Supplementary note: sequence changes in a nanobody against a Planctomycetaceae STAS domain protein

The target was a STAS domain protein from Planctomycetaceae.

Target sequence: MPVAPQITNLDQATVVALGPDYKNITEEIVGSASNVLMTAAANEQPNLVLDFADIEFFGSSFIEVLFRVWKRLQQRGGRFALANVSTYCHEVLKTTHLDSIWPVCATVDDAARVLKTPV

Starting nanobody, numbered sequentially along the chain: QVQLVESGGGLVQAGDSLRLSCAASGRTYKYPSIGWFRQALGKEREFVAVITWGGGDTYYTDSVKGRFTISRDNAKNTVYLQMNSLKPEDTAVYYCARADFSGAGLLRNPNYYYYWGQGTQVTVSS

Folding the sequences together gives this model.
């Protein structure tokens, strides 16, 4: 069993940290990552921050999960941001232009502040 | 508390150059995204240029490409906007602003910027 992901409730966002067992989000574990994130996206607070601190690699299946999470949040009037993104993961997000869709922030606190600001 | 102070504005003739500075003071996150916006009299504030945190990618509105250059001096915690070949339509109050994320497509929208300077006037005459 993976170590349980951490879900933290801030005033302005739900924060998900998947934990060290999600260091490499392969096809084997992408389904469990999806379940955690979709559960968090149903939280009373519609804004969500995904904390990338433990994530070092992800593939296209995880990108599809992130789009599904984002769509669910939008349906509830909520927004989505990423925090603590490694240099490698940040380059993947830039290459795929996903950083034009979701704010990529240095810290969780910055991400929460960005999501608090109306647009 | 973060404060942004613009400087370097003034009255110049068409074809001249100016360099605007955006100096940050107070508690700052290392290498934030800094955008320049401008507002001409009677018009809405418009995006001019941005330098993003992390890799320092730069983006410009079409009307200033090739004439304006945004750069950062990390040692001085200052962002510059070098404006060459100035035209009368560049006349505006220029504002710098700070955002604490990366993402050029979002950074064209002024609503994503939490901290704003007070502005510096640039006037370009014939």
């Amino acid at each position: 069993m993976p170590v349980a992901p951490q879900i933290t409730n801030l005033d302005q966002a739900t924060v998900v940290a998947l934990g060290p067992d999600y260091k490499n989000i392969t096809e084997e574990i992408v389904g469990s990552a999806s379940n955690v994130l979709m559960t968090a996206a149903a939280n009373e607070q519609p804004n969500l921050v995904l904390d990338f601190a433990d994530i070092e690699f992800f593939g296209s299946s995880f990108i599809e999960v992130l789009f599904r999470v984002w769509k669910r949040l939008q349906q509830r009037g909520g927004r989505f941001a990423l925090a603590n993104v490694s240099t490698y993961c940040h380059e993947v997000l830039k290459t795929t232009h996903l950083d034009s869709i979701w704010p990529v922030c240095a810290t969780v606190d910055d991400a929460a502040r960005v999501l608090k600001t109306p647009v | 508390q973060v404060q942004l102070v613009e400087s370097g504005g003034g009255l110049v003739q068409a074809g001249d150059s100016l360099r605007l500075s955006c100096a940050a003071s107070g508690r700052t996150y290392k290498y934030p995204s800094i955008g320049w916006f401008r507002q001409a009299l009677g018009k809405e504030r418009e995006f001019v240029a941005v330098i993003t945190w992390g890799g320092g990618d730069t983006y410009y509105t079409d009307s200033v490409k090739g004439r304006f250059t945004i750069s950062r001096d990390n040692a001085k915690n200052t962002v510059y906007l070098q404006m060459n070949s100035l035209k009368p339509e560049d006349t505006a109050v220029y504002y710098c602003a700070r955002a604490d994320f990366s993402g050029a497509g979002l950074l064209r929208n002024p609503n994503y910027y939490y901290y704003w300077g007070q502005g510096t006037q640039v006037t370009v005459s014939s």

All structures and all effects on binding described here were computed by a structure prediction model; none was measured in a laboratory.

The first design carried two mutations, tyrosine 31 to histidine in CDR1 and tyrosine 114 to phenylalanine in CDR3. It was a far better predicted binder than the starting nanobody and became the incumbent. The starting nanobody could not be placed reliably on the target, so its contacts cannot be compared. In the new model, binder Phe114 lay against the target's Arg113, while His31 had no lasting contact. Losing a hydroxyl may have suited Phe114 to a partly nonpolar surface, but the two mutations were not separated.

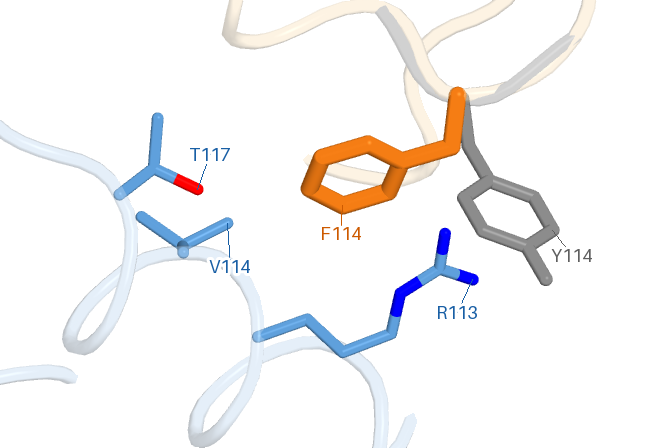
Tyrosine 114 to phenylalanine, with the old binder laid onto the new pose: old side chain gray, new one orange, and target residues Arg113, Val114 and Thr117 blue. Throughout, dashed lines are the polar contacts of just the one model drawn; the text goes by what most predictions agree on, which may be fewer bonds.

The next design combined glycine 103 to tyrosine with phenylalanine 114 to isoleucine, both in CDR3. It was a far poorer predicted binder, and the incumbent was kept. In the incumbent, Gly103 made only slight contact with the target's Asp99, and Phe114 covered Arg113. With both changed, the model no longer gave a dependable placement, so no new contacts can be read. One plausible reason is that the bulk of tyrosine did not fit where glycine had sat close to the target.

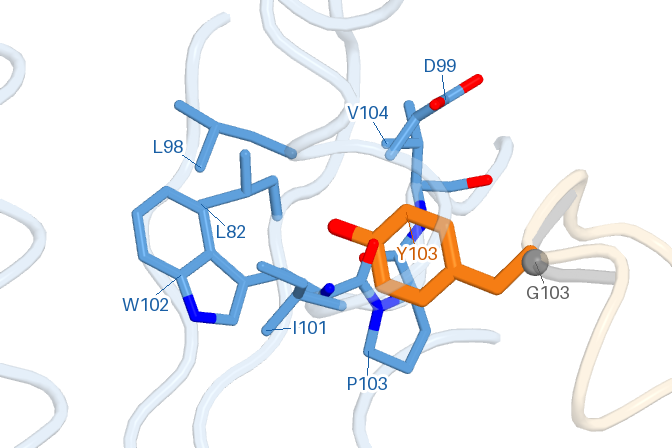
Glycine 103 to tyrosine, with the variant laid onto the earlier design's pose, near target residues Asp99, Trp102, Pro103 and Val104.

Four CDR3 mutations followed: aspartate 100 to tyrosine, phenylalanine 101 to lysine, serine 102 to threonine and leucine 106 to valine. This design, too, was a far poorer predicted binder than the incumbent, and it was set aside. Phe101 had packed against the target's Pro103, Cys105 and Val114, and Leu106 against Pro103. Ser102 had hydrogen-bonded to His90, and the backbones of Asp100 and Ser102 had paired with those of Ala106 and Val104. No reliable pose remained. Putting a charged lysine in place of phenylalanine in a largely nonpolar site probably hurt, although the other three changes may have contributed.

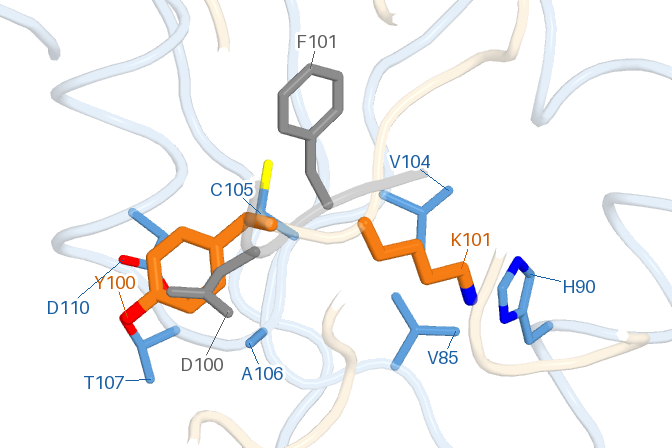
Phenylalanine 101 to lysine and aspartate 100 to tyrosine, with the variant laid onto the earlier design's pose, near target residues His90, Val104, Cys105, Ala106 and Asp110.

Proline 32 to alanine (CDR1), glycine 55 to histidine (CDR2), phenylalanine 101 to isoleucine and arginine 108 to leucine (both CDR3) were then made together. The result was a better predicted binder and the new incumbent. Ile101 still packed on the target's Pro103 and Val114, though no longer on Cys105. His55 now lay against His90, Glu91 and Lys94, where glycine had hardly reached, and binder His31 gained contact with Ala106. Positions 32 and 108 had no steady contact before or after. There were losses as well: Tyr112 gave up hydrogen bonds to Arg79 and to the backbone of Thr117. The gain may reflect the added CDR2 surface, but no single mutation can be credited.

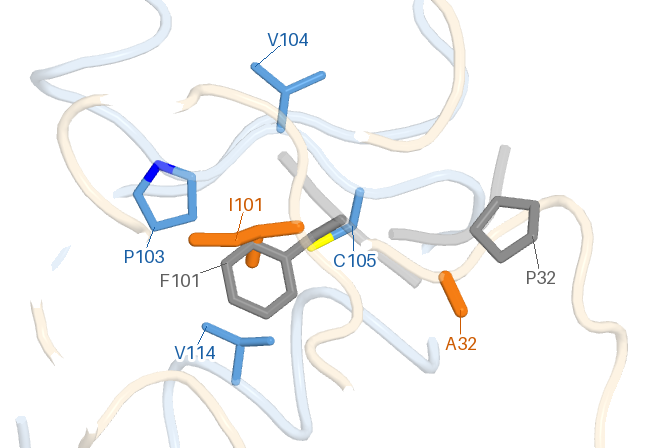
Phenylalanine 101 to isoleucine and proline 32 to alanine, with target residues Pro103, Val104, Cys105 and Val114.

Tyrosine 29 to phenylalanine (CDR1) was tested with three CDR3 mutations: isoleucine 101 to phenylalanine, glycine 105 to serine and tyrosine 112 to serine. The combination was a poorer predicted binder, so the incumbent stood. Phe101 touched the same target residues as Ile101, Pro103 and Val114, and Ser105 stayed as lightly placed beside Ser100 as glycine had been. Position 29 faced no target residue. The clearest loss was at 112, where tyrosine had covered Val114 and Val119 and serine reached neither. Binder Arg27 also lost its salt bridge with Asp110. Serine was probably too small and polar to replace the tyrosine.

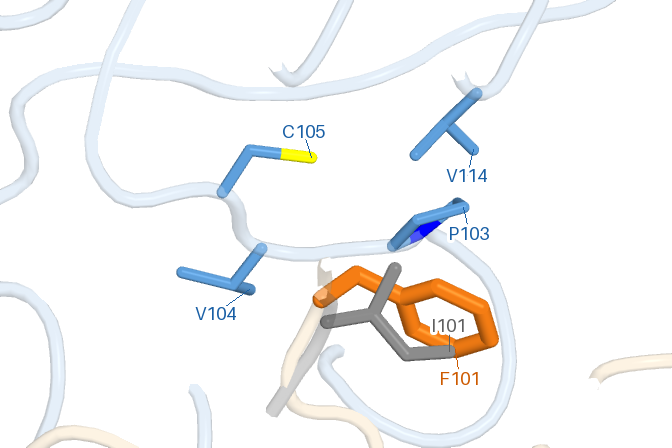
Isoleucine 101 to phenylalanine, with target residues Pro103, Val104, Cys105 and Val114.

Tyrosine 29 to phenylalanine appeared again, now with isoleucine 34 to methionine, also in CDR1, and serine 102 to threonine in CDR3. This design was a better predicted binder and replaced the incumbent. Positions 29 and 34 did not touch the target in either model. At 102, the side-chain hydrogen bond to the target's His90 gave way to packing on His90 and Val104, while the backbone pairing with Val104 persisted. The extra methyl group of threonine offers a likely reason for that packing. Elsewhere, the backbone of binder Gly105 gained a hydrogen bond to Ser100. Any effect of the two CDR1 mutations would have to be indirect.

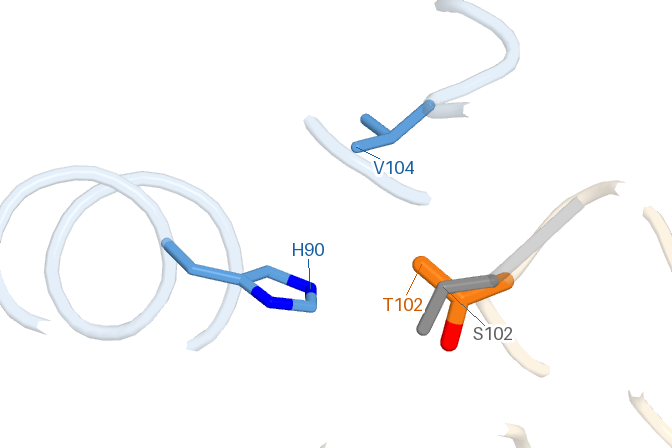
Serine 102 to threonine, with target residues His90 and Val104.

The following design changed arginine 27 to tryptophan in CDR1 and, in CDR3, asparagine 111 to arginine, tyrosine 112 to threonine and phenylalanine 114 to tyrosine. As a predicted binder it was far poorer than the incumbent, which was retained. Trp27 lost the salt bridge that Arg27 had formed with the target's Asp110. Arg111 no longer touched Val119, and Thr112 made none of tyrosine's contacts with Pro103, Val114 and Val119. Tyr114 kept Thr117 but lost Val114. The simplest inference is that an ionic contact and much nonpolar cover disappeared together.

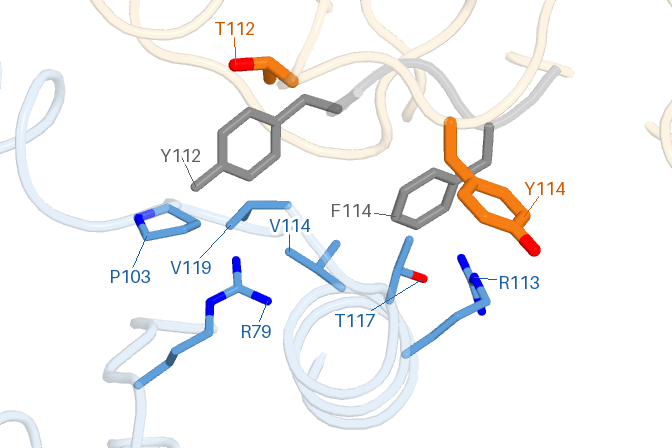
Phenylalanine 114 to tyrosine and tyrosine 112 to threonine, with target residues Arg79, Pro103, Arg113, Val114, Thr117 and Val119.

Histidine 31 to threonine in CDR1 was paired with glycine 103 to tyrosine in CDR3. The pair made a far poorer predicted binder, and the incumbent was unchanged. His31 had rested on the target's Ala106, and Gly103 had only grazed Asp99. The variant could not be positioned with any confidence, so what replaced these contacts is unknown. Crowding by Tyr103 is again a reasonable suspicion, but the loss of His31 could also have mattered.

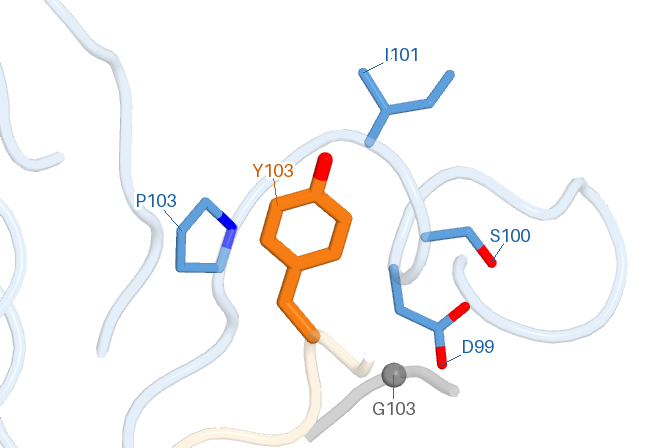
Glycine 103 to tyrosine, with target residues Asp99, Ser100, Ile101 and Pro103.

Two CDR2 mutations came next, tryptophan 53 to phenylalanine and histidine 55 to glycine. Together they gave a better predicted binder, which became the incumbent. Phe53 kept the packing of Trp53 on the target's Cys105 and Ala106 with a smaller aromatic ring. Gly55 gave up the contacts of His55 with His90 and Glu91. The contacts listed therefore do not explain the improvement; they show only that those of His55 were dispensable here.

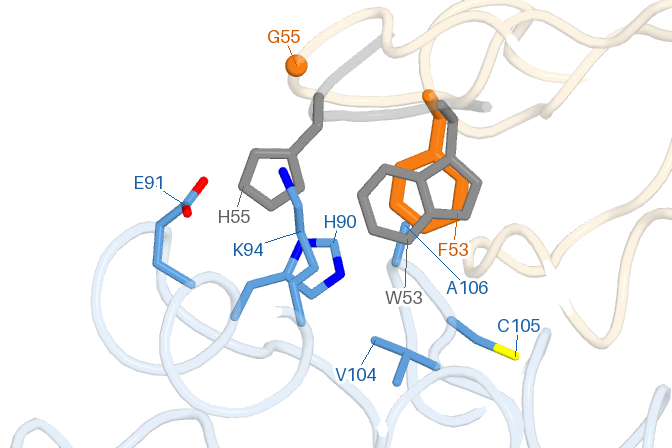
Tryptophan 53 to phenylalanine and histidine 55 to glycine, with target residues His90, Glu91, Lys94, Val104, Cys105 and Ala106.

Histidine 31 to phenylalanine (CDR1) was then joined by threonine 102 to tyrosine, asparagine 111 to arginine and tyrosine 112 to phenylalanine (CDR3). The predicted binder was far poorer, and the incumbent remained. Many contacts survived: Phe31 packed on the target's Ala106, Arg111 on Val119, and Tyr102 on His90, Val104 and also Cys105. Phe112, however, kept only Val119, losing Pro103 and Val114, and binder Phe53 lost Cys105. The larger residue at 102 may have disturbed its neighbors, but these modest losses do not fully account for so large a drop.

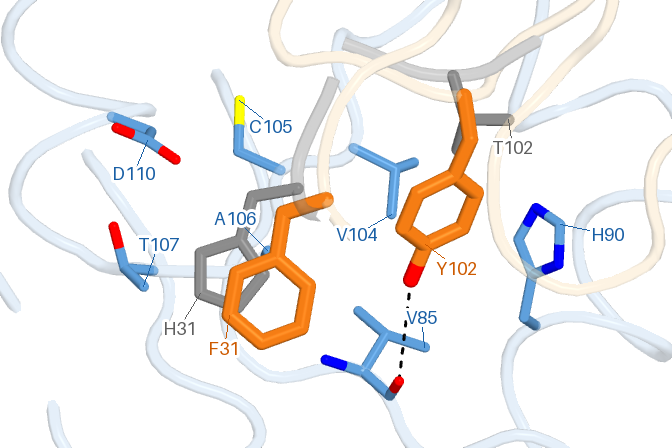
Threonine 102 to tyrosine and histidine 31 to phenylalanine, with target residues His90, Val104, Cys105, Ala106 and Asp110.

Phenylalanine 53 to asparagine in CDR2 and glycine 103 to serine in CDR3 formed the next design. It was a poorer predicted binder than the incumbent, which was kept. Ser103 actually gained contacts, packing on the target's Asp99 and hydrogen-bonding to the backbone of Trp102 and Val104. Asn53, by contrast, only brushed Ala106 and left Cys105. Binder Thr102 lost its packing on His90 and Val104, and Arg27 its salt bridge with Asp110. A small polar side chain at 53 was probably a weak substitute for an aromatic one.

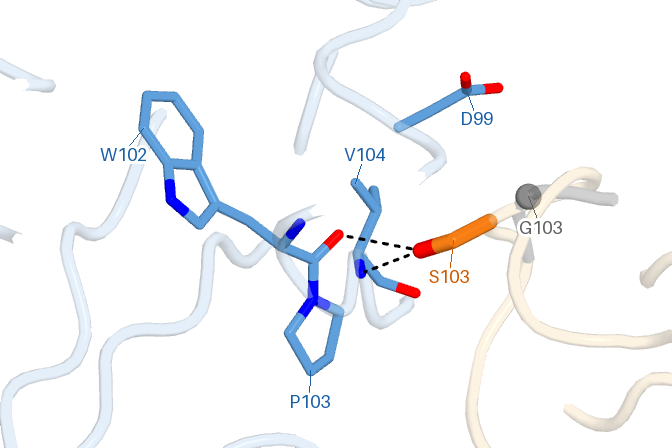
Glycine 103 to serine, with target residues Asp99, Trp102, Pro103 and Val104.

Aspartate 100 to tyrosine, glycine 105 to leucine and phenylalanine 114 to valine, all in CDR3, were combined. The design was a far poorer predicted binder, and the incumbent held. Asp100 had formed a salt bridge with the target's Arg113 despite lying near the like-charged Asp110; Tyr100 packed on both and hydrogen-bonded to Arg113. Leu105 packed on Ser100 in place of glycine's backbone hydrogen bond. Val114 lost phenylalanine's contacts with Val114 and Thr117 of the target, probably because its side chain was too short.

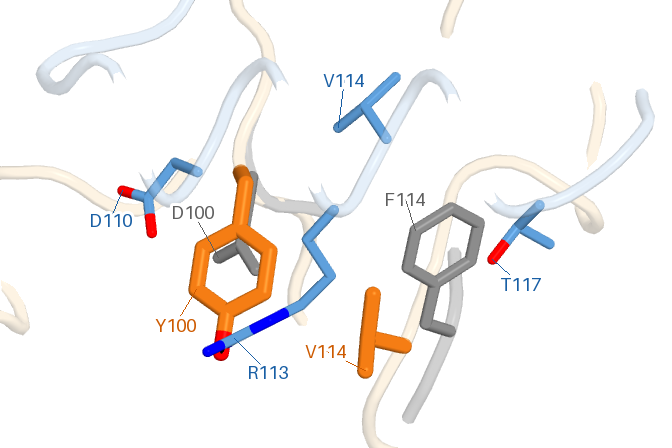
Aspartate 100 to tyrosine and phenylalanine 114 to valine, with target residues Asp110, Arg113, Val114 and Thr117.

Arginine 27 to serine (CDR1) was made alongside alanine 104 to proline, phenylalanine 114 to tryptophan and tyrosine 115 to phenylalanine (CDR3). Again the predicted binder was far poorer and the incumbent stayed in place. Trp114 held the target's Val114 and Thr117 and added Arg113, and Pro104 still sat lightly by Ser100. Ser27, being uncharged, could not keep the salt bridge with Asp110, which is the likeliest contributor. Phe115 lost a faint contact with Arg113, and binder Tyr112 moved off Val114.

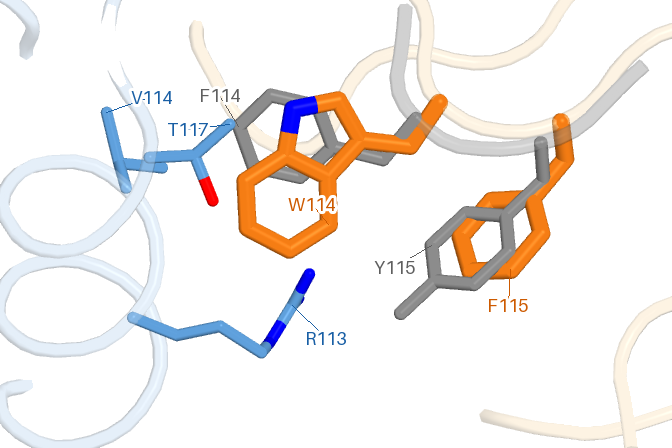
Phenylalanine 114 to tryptophan and tyrosine 115 to phenylalanine, with target residues Arg113, Val114 and Thr117.

Another design joined phenylalanine 53 to aspartate (CDR2) with alanine 104 to threonine, leucine 106 to tryptophan and phenylalanine 114 to threonine (CDR3). It proved a far poorer predicted binder, leaving the incumbent as it was. Phe53 had covered the target's Cys105 and Ala106, Leu106 had packed on Ser100 and Pro103, and Phe114 on Val114 and Thr117. No trustworthy pose was obtained. Replacing two buried-type aromatics with polar residues, one of them charged, probably cost nonpolar contact, though the shares of the four mutations are unknown.

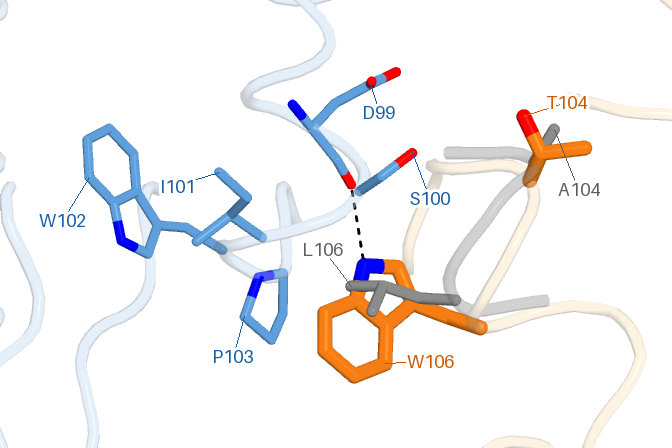
Leucine 106 to tryptophan and alanine 104 to threonine, with target residues Asp99, Ser100, Ile101, Trp102 and Pro103.

Four CDR3 mutations were also tried as a set: isoleucine 101 to phenylalanine, asparagine 111 to leucine, tyrosine 112 to tryptophan and phenylalanine 114 to methionine. The set was a poorer predicted binder, and the incumbent was not replaced. Phe101 touched more of the target than Ile101 had, adding Pro103 and Cys105 to Val114. Yet Trp112 lost Val114, Leu111 and Met114 made only light contact, and Arg27 lost its salt bridge with Asp110. The gain at 101 apparently did not offset weaker contacts elsewhere.

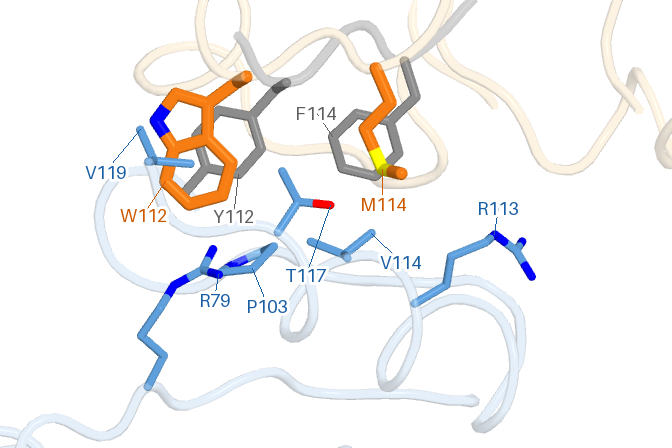
Tyrosine 112 to tryptophan and phenylalanine 114 to methionine, with target residues Arg79, Pro103, Arg113, Val114, Thr117 and Val119.

The best design overall was therefore the one carrying phenylalanine 53 and glycine 55, a far better predicted binder than the starting nanobody, with a confidently modelled interface.

Best design: QVQLVESGGGLVQAGDSLRLSCAASGRTFKHASMGWFRQALGKEREFVAVITFGGGDTYYTDSVKGRFTISRDNAKNTVYLQMNSLKPEDTAVYYCARADITGAGLLLNPNYYFYWGQGTQVTVSS

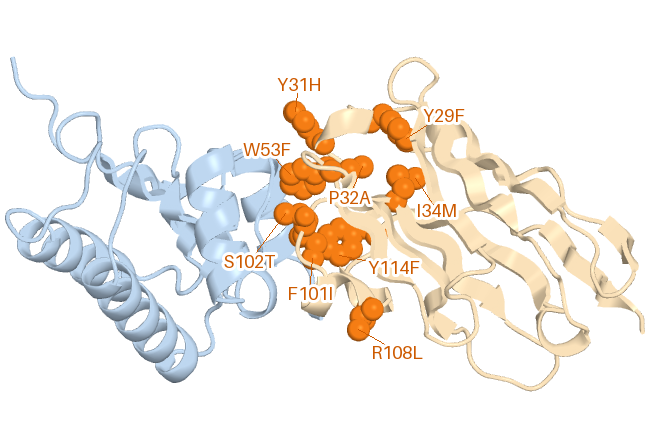
The whole final complex, with the target pale blue, the binder pale orange, and side chains that differ from the start shown as orange spheres.

The predictions favor a binder that covers the target's nonpolar patch around Pro103, Cys105, Ala106, Val114 and Val119 mainly through CDR3, with charged contacts at its edge. Position 114 favored phenylalanine: every design that replaced it scored worse, though always alongside other mutations. Tyrosine at 112 likewise bridged Pro103, Val114 and Val119 in the best model, and serine, threonine, phenylalanine and tryptophan each kept fewer of those contacts. An aromatic residue suited position 53, where asparagine and aspartate appeared only in poorer designs. Isoleucine at 101 and leucine at 106 supplied further nonpolar contact.

Position 102 favored a small residue able to pack on His90 and Val104 while keeping its backbone pairing; threonine did so in the best design, although it also occurred in one failed combination. Arg27 was best kept for its salt bridge with Asp110, since every design whose model lost that bridge was poorer. Asp100 could pair with Arg113, and Asp57 with Lys94. Glycine was the safer choice at 103, where tyrosine twice accompanied the loss of a reliable pose, and at 105, whose backbone bonded to Ser100. The predictions advise against bulk at 103, polar replacements at 53, 112 and 114, and judging a mutation by added contacts alone. Because nearly all mutations were tested in groups, these are preferences to test one at a time, not settled rules.